The surface covered by this binder is formed by several helices and neighboring loops of a bacterial aminoglycoside phosphotransferase domain-containing protein. The binder is a helical miniprotein of 64 residues. All structures here are computer models, and every effect on binding is predicted from them rather than measured.

Target sequence: MKMNFEQIKAAFDQETAQRKLVRKRDEIPMAFEDITTDWLDDVLGAKANGSTVTGFTLGPEDEGTSSRRRIEIQYSSEQHTLPSSVFCKATFTLPSRCLLGMNGAIEGEVKFYNIVRPQLDIEAPTARFANFNPNTLNSIVMLDDMTGSVTFSDHTTVITEQLAKEQLGILAKLHGKYYQSAALQGELSYLNTWSDFFTITANEAGFGPQADIGFREAKEVIPANLFKKADQIWPATLASVNAHKSLPHTVVHSDVHLKNWYITADKHMGLSDWQCMCVGHWGRDLAYVLSTSLTIGDRRAWEKDLIQYYLKELKANGGPDTPFGDAWNYYRQNLFGALAWWTPVLSPNPDVPDMQPRDTSLEFISRMTHAIDDTQALDSL

Starting binder: MKEDFIELFKFFMKLPLHDRKFMLRIFKQLYGDDPEAVEEVEELLFSGKYSDDESVERFKEIIS

In silico complex, binder last:
Amino acid sequence: MKMNFEQIKAAFDQETAQRKLVRKRDEIPMAFEDITTDWLDDVLGAKANGSTVTGFTLGPEDEGTSSRRRIEIQYSSEQHTLPSSVFCKATFTLPSRCLLGMNGAIEGEVKFYNIVRPQLDIEAPTARFANFNPNTLNSIVMLDDMTGSVTFSDHTTVITEQLAKEQLGILAKLHGKYYQSAALQGELSYLNTWSDFFTITANEAGFGPQADIGFREAKEVIPANLFKKADQIWPATLASVNAHKSLPHTVVHSDVHLKNWYITADKHMGLSDWQCMCVGHWGRDLAYVLSTSLTIGDRRAWEKDLIQYYLKELKANGGPDTPFGDAWNYYRQNLFGALAWWTPVLSPNPDVPDMQPRDTSLEFISRMTHAIDDTQALDSL
Amino acid sequence: MKEDFIELFKFFMKLPLHDRKFMLRIFKQLYGDDPEAVEEVEELLFSGKYSDDESVERFKEIIS
């Protein structure tokens, strides 16, 4: 059941009035200061691992879209597999509940860690505990602390062909596992579709004009031939989203741009930020990962071989046997949905900051628009 | 209530456009009978014409 603002506010105020220290795993704290050693014992299962939590230290506060904090944990025994520190994300504040409750990210992230993550043999963050209250939209996710053990990618990170294959292997495991699965109508029936999310966003926000403004602002990184067709980009985006509805569904990460990947100390790719997980066609993730992770030159050199590799891995992991020609069409169609997240964020006024870092936005727009032009993606719709 | 609403607006102004739609939805729930105010807030959220500080000050005027 989706809550409106007045319902969220009322539940928040009631919870605030009843704020207390938490001691059992079915209680979600309202602040990190409300956590006890008893609560940590319970959520970590310390006694079942031959130890007890004797103390903990809270790291610095980090308030963004969620409340985030490290917890360093002390135990009575050192002979255990329990973490010495964890990283927590929570929806303690009214604004975070409004955003993350209304966009489905609370349920999405908690259920990823509780339902989907255990089914996947992939490099991705691991939760020790995840819980949410659908009546208050309070939530907490307790992750293994990856500080110092991984390096997160950004738009300057060079992805080798081997690392790109690892990205595609992760996606093939996800997409194959849930390809037309009965789970999509069962335990995963709470998931939104990609097409519905995009359509609702575009209608409610009037997204077309902002995407058009941002596309034109990015002129200097867009191929000249494609820029001449600027008026066709948003209609093609809407057409691609509509075509997506009728394609076979699986679970998609949906937000696989390069900044959501990390590299382990052993030089393996991992995928983070699963809160936008949804139901859709695997072409969404395929187009988005290739068109943001690779430089233009490397994409031109490798994209067909990488798509062939992905299709082989998809089939090996329970997905369909897809002819390359069909996959090529799905790839081209889904480039527009990838671009659509980045063009609306640019500001034409140099005195007004961009909503995302400008150099990141321009690099991804450059890569995605060169892919659209190189592959003649407008002809796929 | 006004102070909470201003803080909510500030929070959403820091977000990508696809997330800002939820602020507009909230505003319409509370001020939907004022279509001029809705248009003004929509412009603040999505146009890119204003700095964050300018947008907050204009939002305060709209809800005053």

The binder's first two helices lie across target F5, P95, C98, L99 and M102, while its second and third reach the stretch from target T201 to Q210. Each variant is compared with its parent, the best design so far, and every replacement is in the binder.

The first variant, D52Y, changes a fourth-helix aspartate that has no lasting contact with the target. Predicted affinity increases, and this variant becomes the parent. The tyrosine only grazes target D351; elsewhere, binder D4 settles against target K9 and binder L17 leaves target M355. These small shifts do not clearly explain the gain.

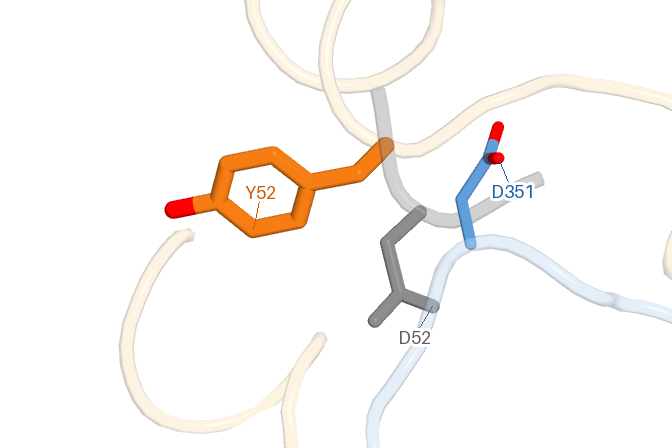
D52Y beside target D351, with the old side chain in gray, the new one in orange and target residues in blue. Throughout, dashed lines are the polar contacts of just the one model drawn; the discussion ignores those that don't recur across predictions.

D4W replaces a first-helix aspartate that forms a salt bridge with target K9, and S51Y a loop serine that brushes target D351. The calculation strongly disfavors the pair. The tryptophan lies against target F5 and K9, while the tyrosine finds no stable partner. Losing the charge pair is a plausible cost, although neither replacement is tested alone.

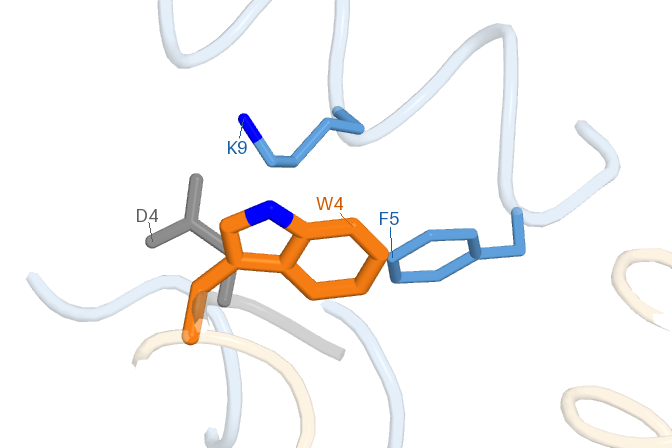
D4W with target F5 and K9.

L15K alters a loop leucine resting on target L99, while S51D alters the serine near target D351. Predicted binding is essentially unchanged, so the parent stays. The lysine still meets L99 and hydrogen-bonds to target T65, and the aspartate contacts D351. Lysine's long hydrocarbon stem may substitute for leucine here.

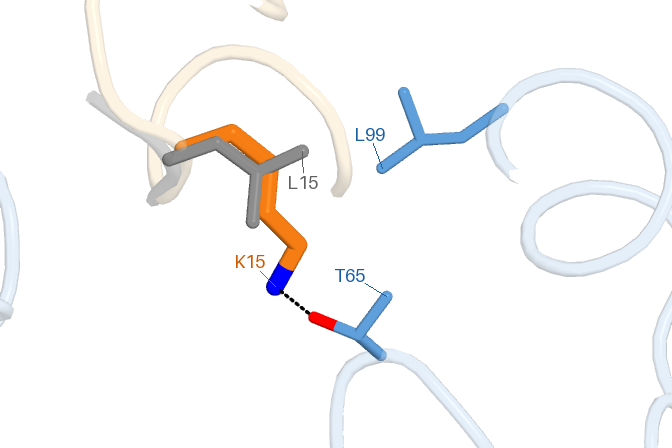
L15K with target T65 and L99.

In the second helix, I26K replaces an isoleucine seated against target F5 and M102. Predicted affinity decreases sharply. The variant cannot be placed on the target with confidence, so its contacts are unknown. The likely difficulty is burying a charge among nonpolar side chains, which cannot replace the water it gives up.

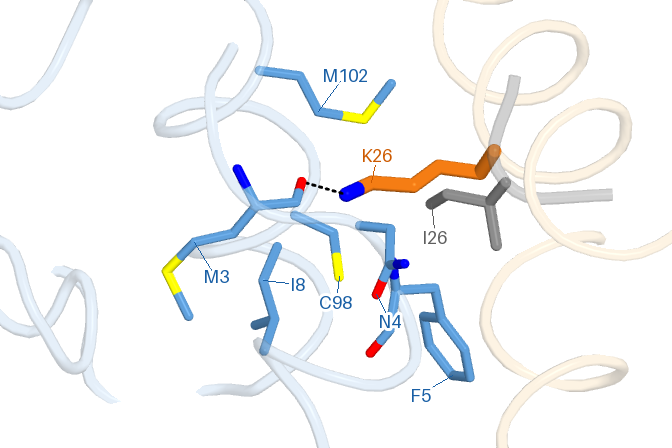
I26K and the target surface around F5, I8, C98 and M102.

L30F, at a second-helix leucine touching target F5 and E6, is paired with S51K at the serine beside target D351. This variant ranks far lower. The phenylalanine keeps both partners, the lysine makes no lasting contact, and binder K21 no longer rests against target T201. The ring may fit less well than leucine, but the contacts reveal no clear cause.

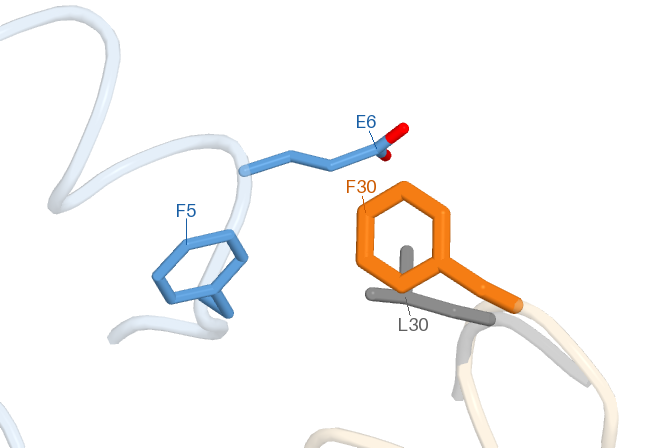
L30F with target F5 and E6.

F11H and K14D both fall in the first helix, where the phenylalanine spans target T65, P95 and L99 and the lysine skims target P353. Together they are predicted to impair binding severely. The histidine retains only P95, and the aspartate has no steady partner. A smaller, more polar ring probably covers this patch poorly, though the charge reversal may contribute.

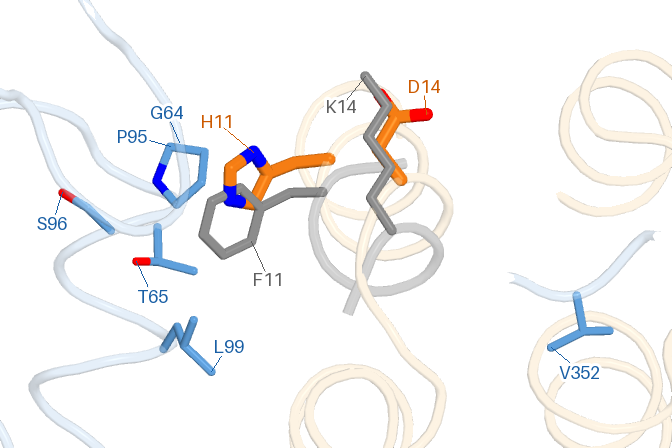
F11H and K14D with target residues including T65, P95, L99 and V352.

The next variant combines F12I, at a first-helix ring on target L99, with F22K, at a second-helix ring on target M102 and N103. It is heavily disfavored by the calculation. Both new residues touch L99, and the lysine hydrogen-bonds to its backbone. However, position 22 loses its former partners, and binder F11, H18 and D19 lose contact with target T65, F207 and L99, respectively. The hydrogen bond and new contacts from binder M1 apparently cannot repay the lost packing.

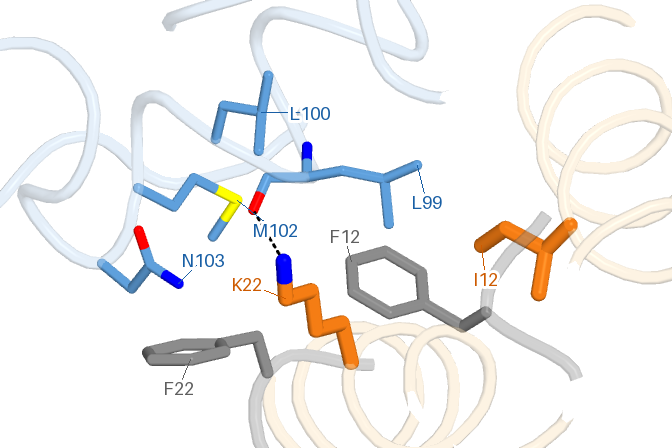
F22K and F12I with target L99, L100, M102 and N103.

H18N changes a second-helix histidine lying against target F207 and W341, and F22V again changes the ring on target M102 and N103. Predicted affinity decreases. The asparagine touches target F207 and M355 but not W341, while the valine meets target L99 and M102. Shrinking both side chains may leave the interface less well filled.

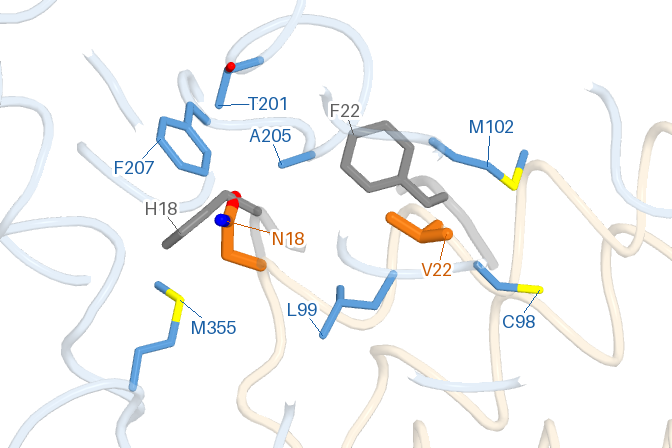
F22V and H18N with target residues including L99, M102, F207 and M355.

H18W replaces the same histidine, together with K21V at a nearby lysine that contacts target A205, hydrogen-bonds to target T201 and forms a salt bridge with target E204. The combination is predicted to boost binding and joins D52Y in the parent. The tryptophan reaches target F207, W341 and V345, while the valine simply leans on E204. Binder R20 also gains a hydrogen bond to target N349. A broad ring among aromatic neighbors plausibly outweighs the lysine's lost polar bonds, although the valine may itself help.

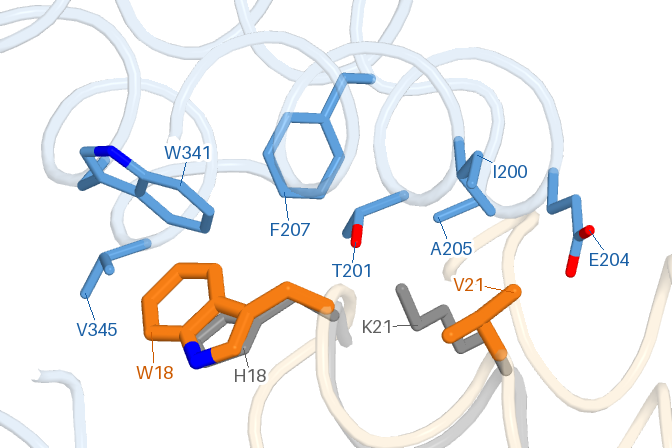
H18W and K21V with target residues including T201, E204, F207, W341 and V345.

L8R replaces a first-helix leucine nestled among target F5, P95 and C98; S47T replaces a loop serine at the fringe of target Q210 and P348. The variant ranks far below the parent, and modelling yields no reliable bound arrangement. Arginine's charge in a nonpolar site is a likelier cause than the conservative loop change.

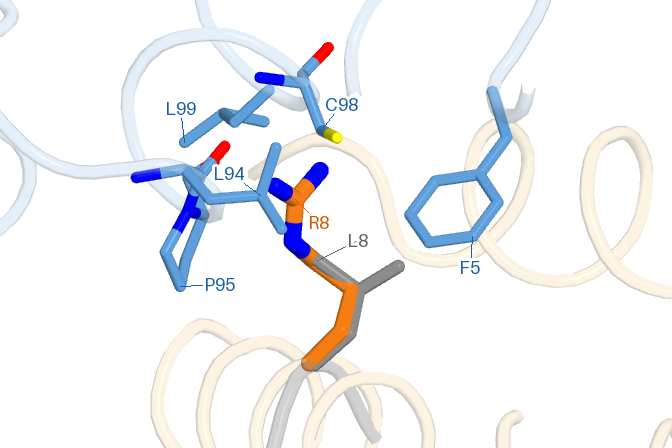
L8R, laid onto the parent's pose, with target F5, L94, P95, C98 and L99.

F5L changes the binder's own F5, a first-helix residue that touches target F5, and comes with F22V at the ring on target M102 and N103. The calculation favors this variant, and both replacements are carried forward. The leucine scarcely reaches target F5, and the valine again meets target L99 and M102. These contacts offer no obvious reason for the gain. Because F22V also appears in a lower-ranked variant, the difference may lie in its companion replacement or in the parent, which now has W18 and V21.

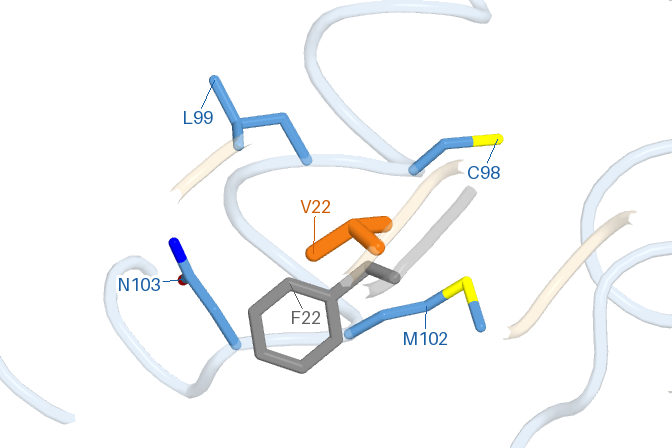
F22V with target C98, L99, M102 and N103.

L8Y revisits the leucine among target F5, P95 and C98, while L24A shortens a second-helix leucine that grazes target E204. The pair is predicted to diminish binding greatly. The tyrosine trades C98 for target L94, the alanine has no lasting contact, and binder D4 loses its salt bridge to target K9. Like arginine, tyrosine may be too large and polar for this site, though neither is tested alone.

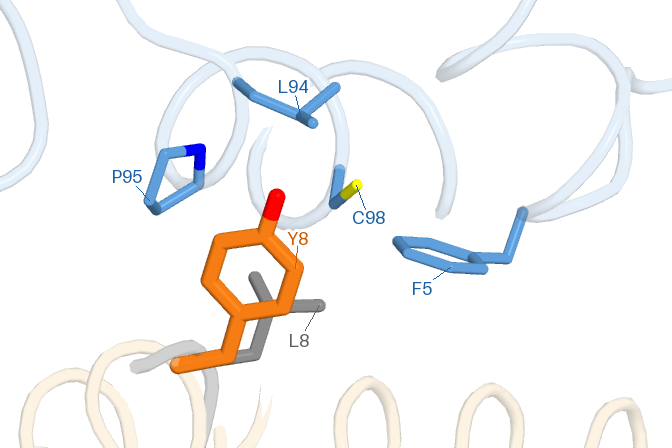
L8Y with target F5, L94, P95 and C98.

K14V and L30V replace a lysine now resting on target P353 and the leucine on target F5 and E6. Predicted affinity holds about level, and the parent is kept. Binder V14 meets target V352 instead, and binder V30 retains only target F5. Unless the effects cancel, the contacts with P353 and E6 seem dispensable.

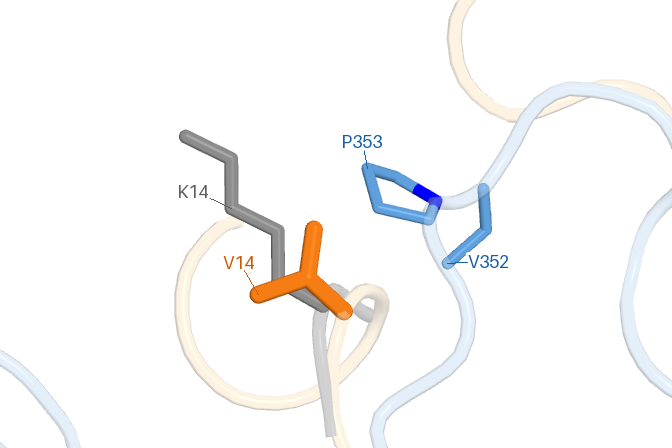
K14V with target V352 and P353.

P16F changes a loop proline against target M355. It is accompanied by F46M, at a third-helix residue that touches target A205 and hydrogen-bonds through its backbone to target Q210. The calculation shows no clear preference, so neither is adopted. The new phenylalanine spreads over target V345, M355 and Q356, and the methionine preserves both interactions at its position. Added contact need not improve predicted binding, perhaps because this edge of the site contributes little.

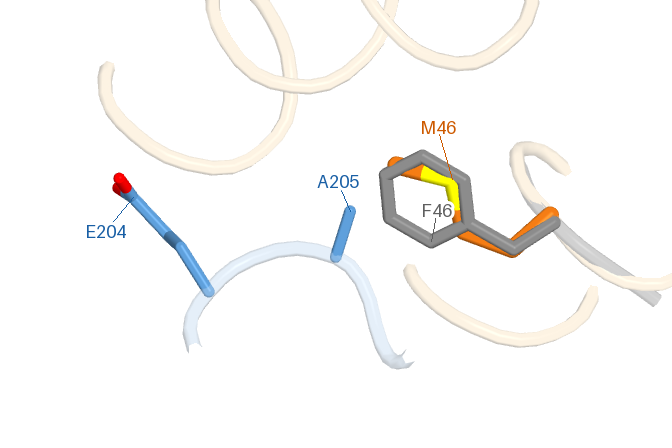
F46M with target E204 and A205.

M13R alters a first-helix methionine that brushes target N349 and V352, and L24F the leucine near target E204. The variant ranks about even with the parent, which is retained. Neither new side chain engages the target steadily, although binder K28 gains a salt bridge to E204. Both positions probably tolerate change because they are peripheral.

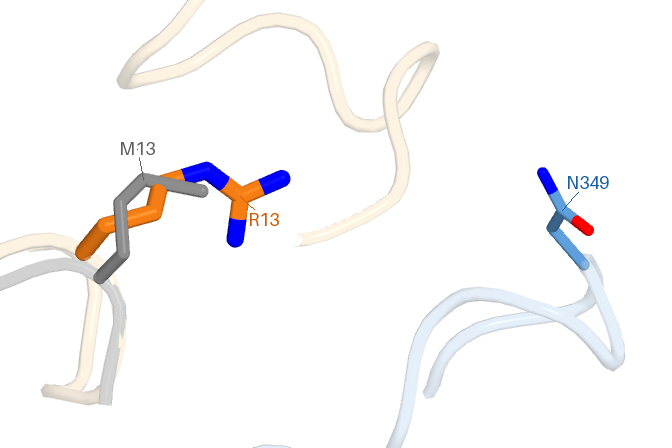
M13R with target N349.

The best design overall carries F5L, H18W, K21V, F22V and D52Y. It ranks far higher than the starting binder, and its interface is modelled with confidence.

Final binder: MKEDLIELFKFFMKLPLWDRVVMLRIFKQLYGDDPEAVEEVEELLFSGKYSYDESVERFKEIIS

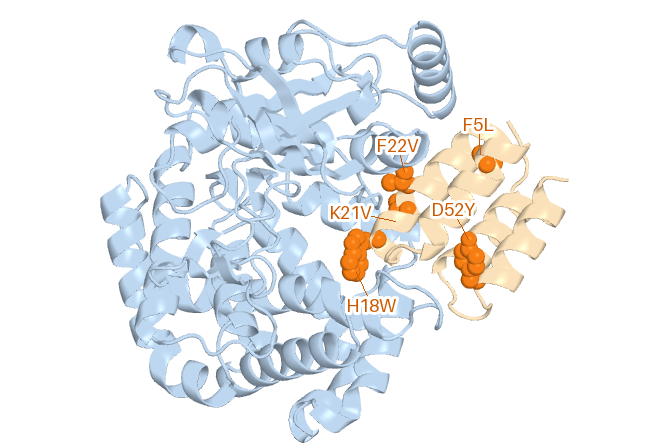
The whole final complex, with the target in pale blue, the binder in pale orange and side chains that differ from the start as orange spheres.

The predictions favor a binder that covers two nonpolar patches with side chains of suitable size. On the patch formed by target F5, P95, C98, L99 and M102, they favor aliphatic binder residues L8 and I26 and aromatic F11, supported by F12, V22 and a medium or small aliphatic residue at position 30. Against target F207 and W341, they favor a large aromatic, binder W18, accompanied by V21.

Polar contacts border these patches in the best model. Binder D4 and R25 pair with target K9 and E204, binder Q29 hydrogen-bonds to the backbone of target F5, and the backbones of binder F46 and Y52 bond to target Q210 and D351. Tyrosine is preferred to aspartate at position 52, while binder positions 13 to 16 and 46 accept some variation. The changes to avoid, mostly inferred from paired replacements, are a positive charge at binder position 8, 22 or 26, a bulky ring at 8 or 30, a smaller polar residue at 11 or 18, and loss of the acidic side chain at 4.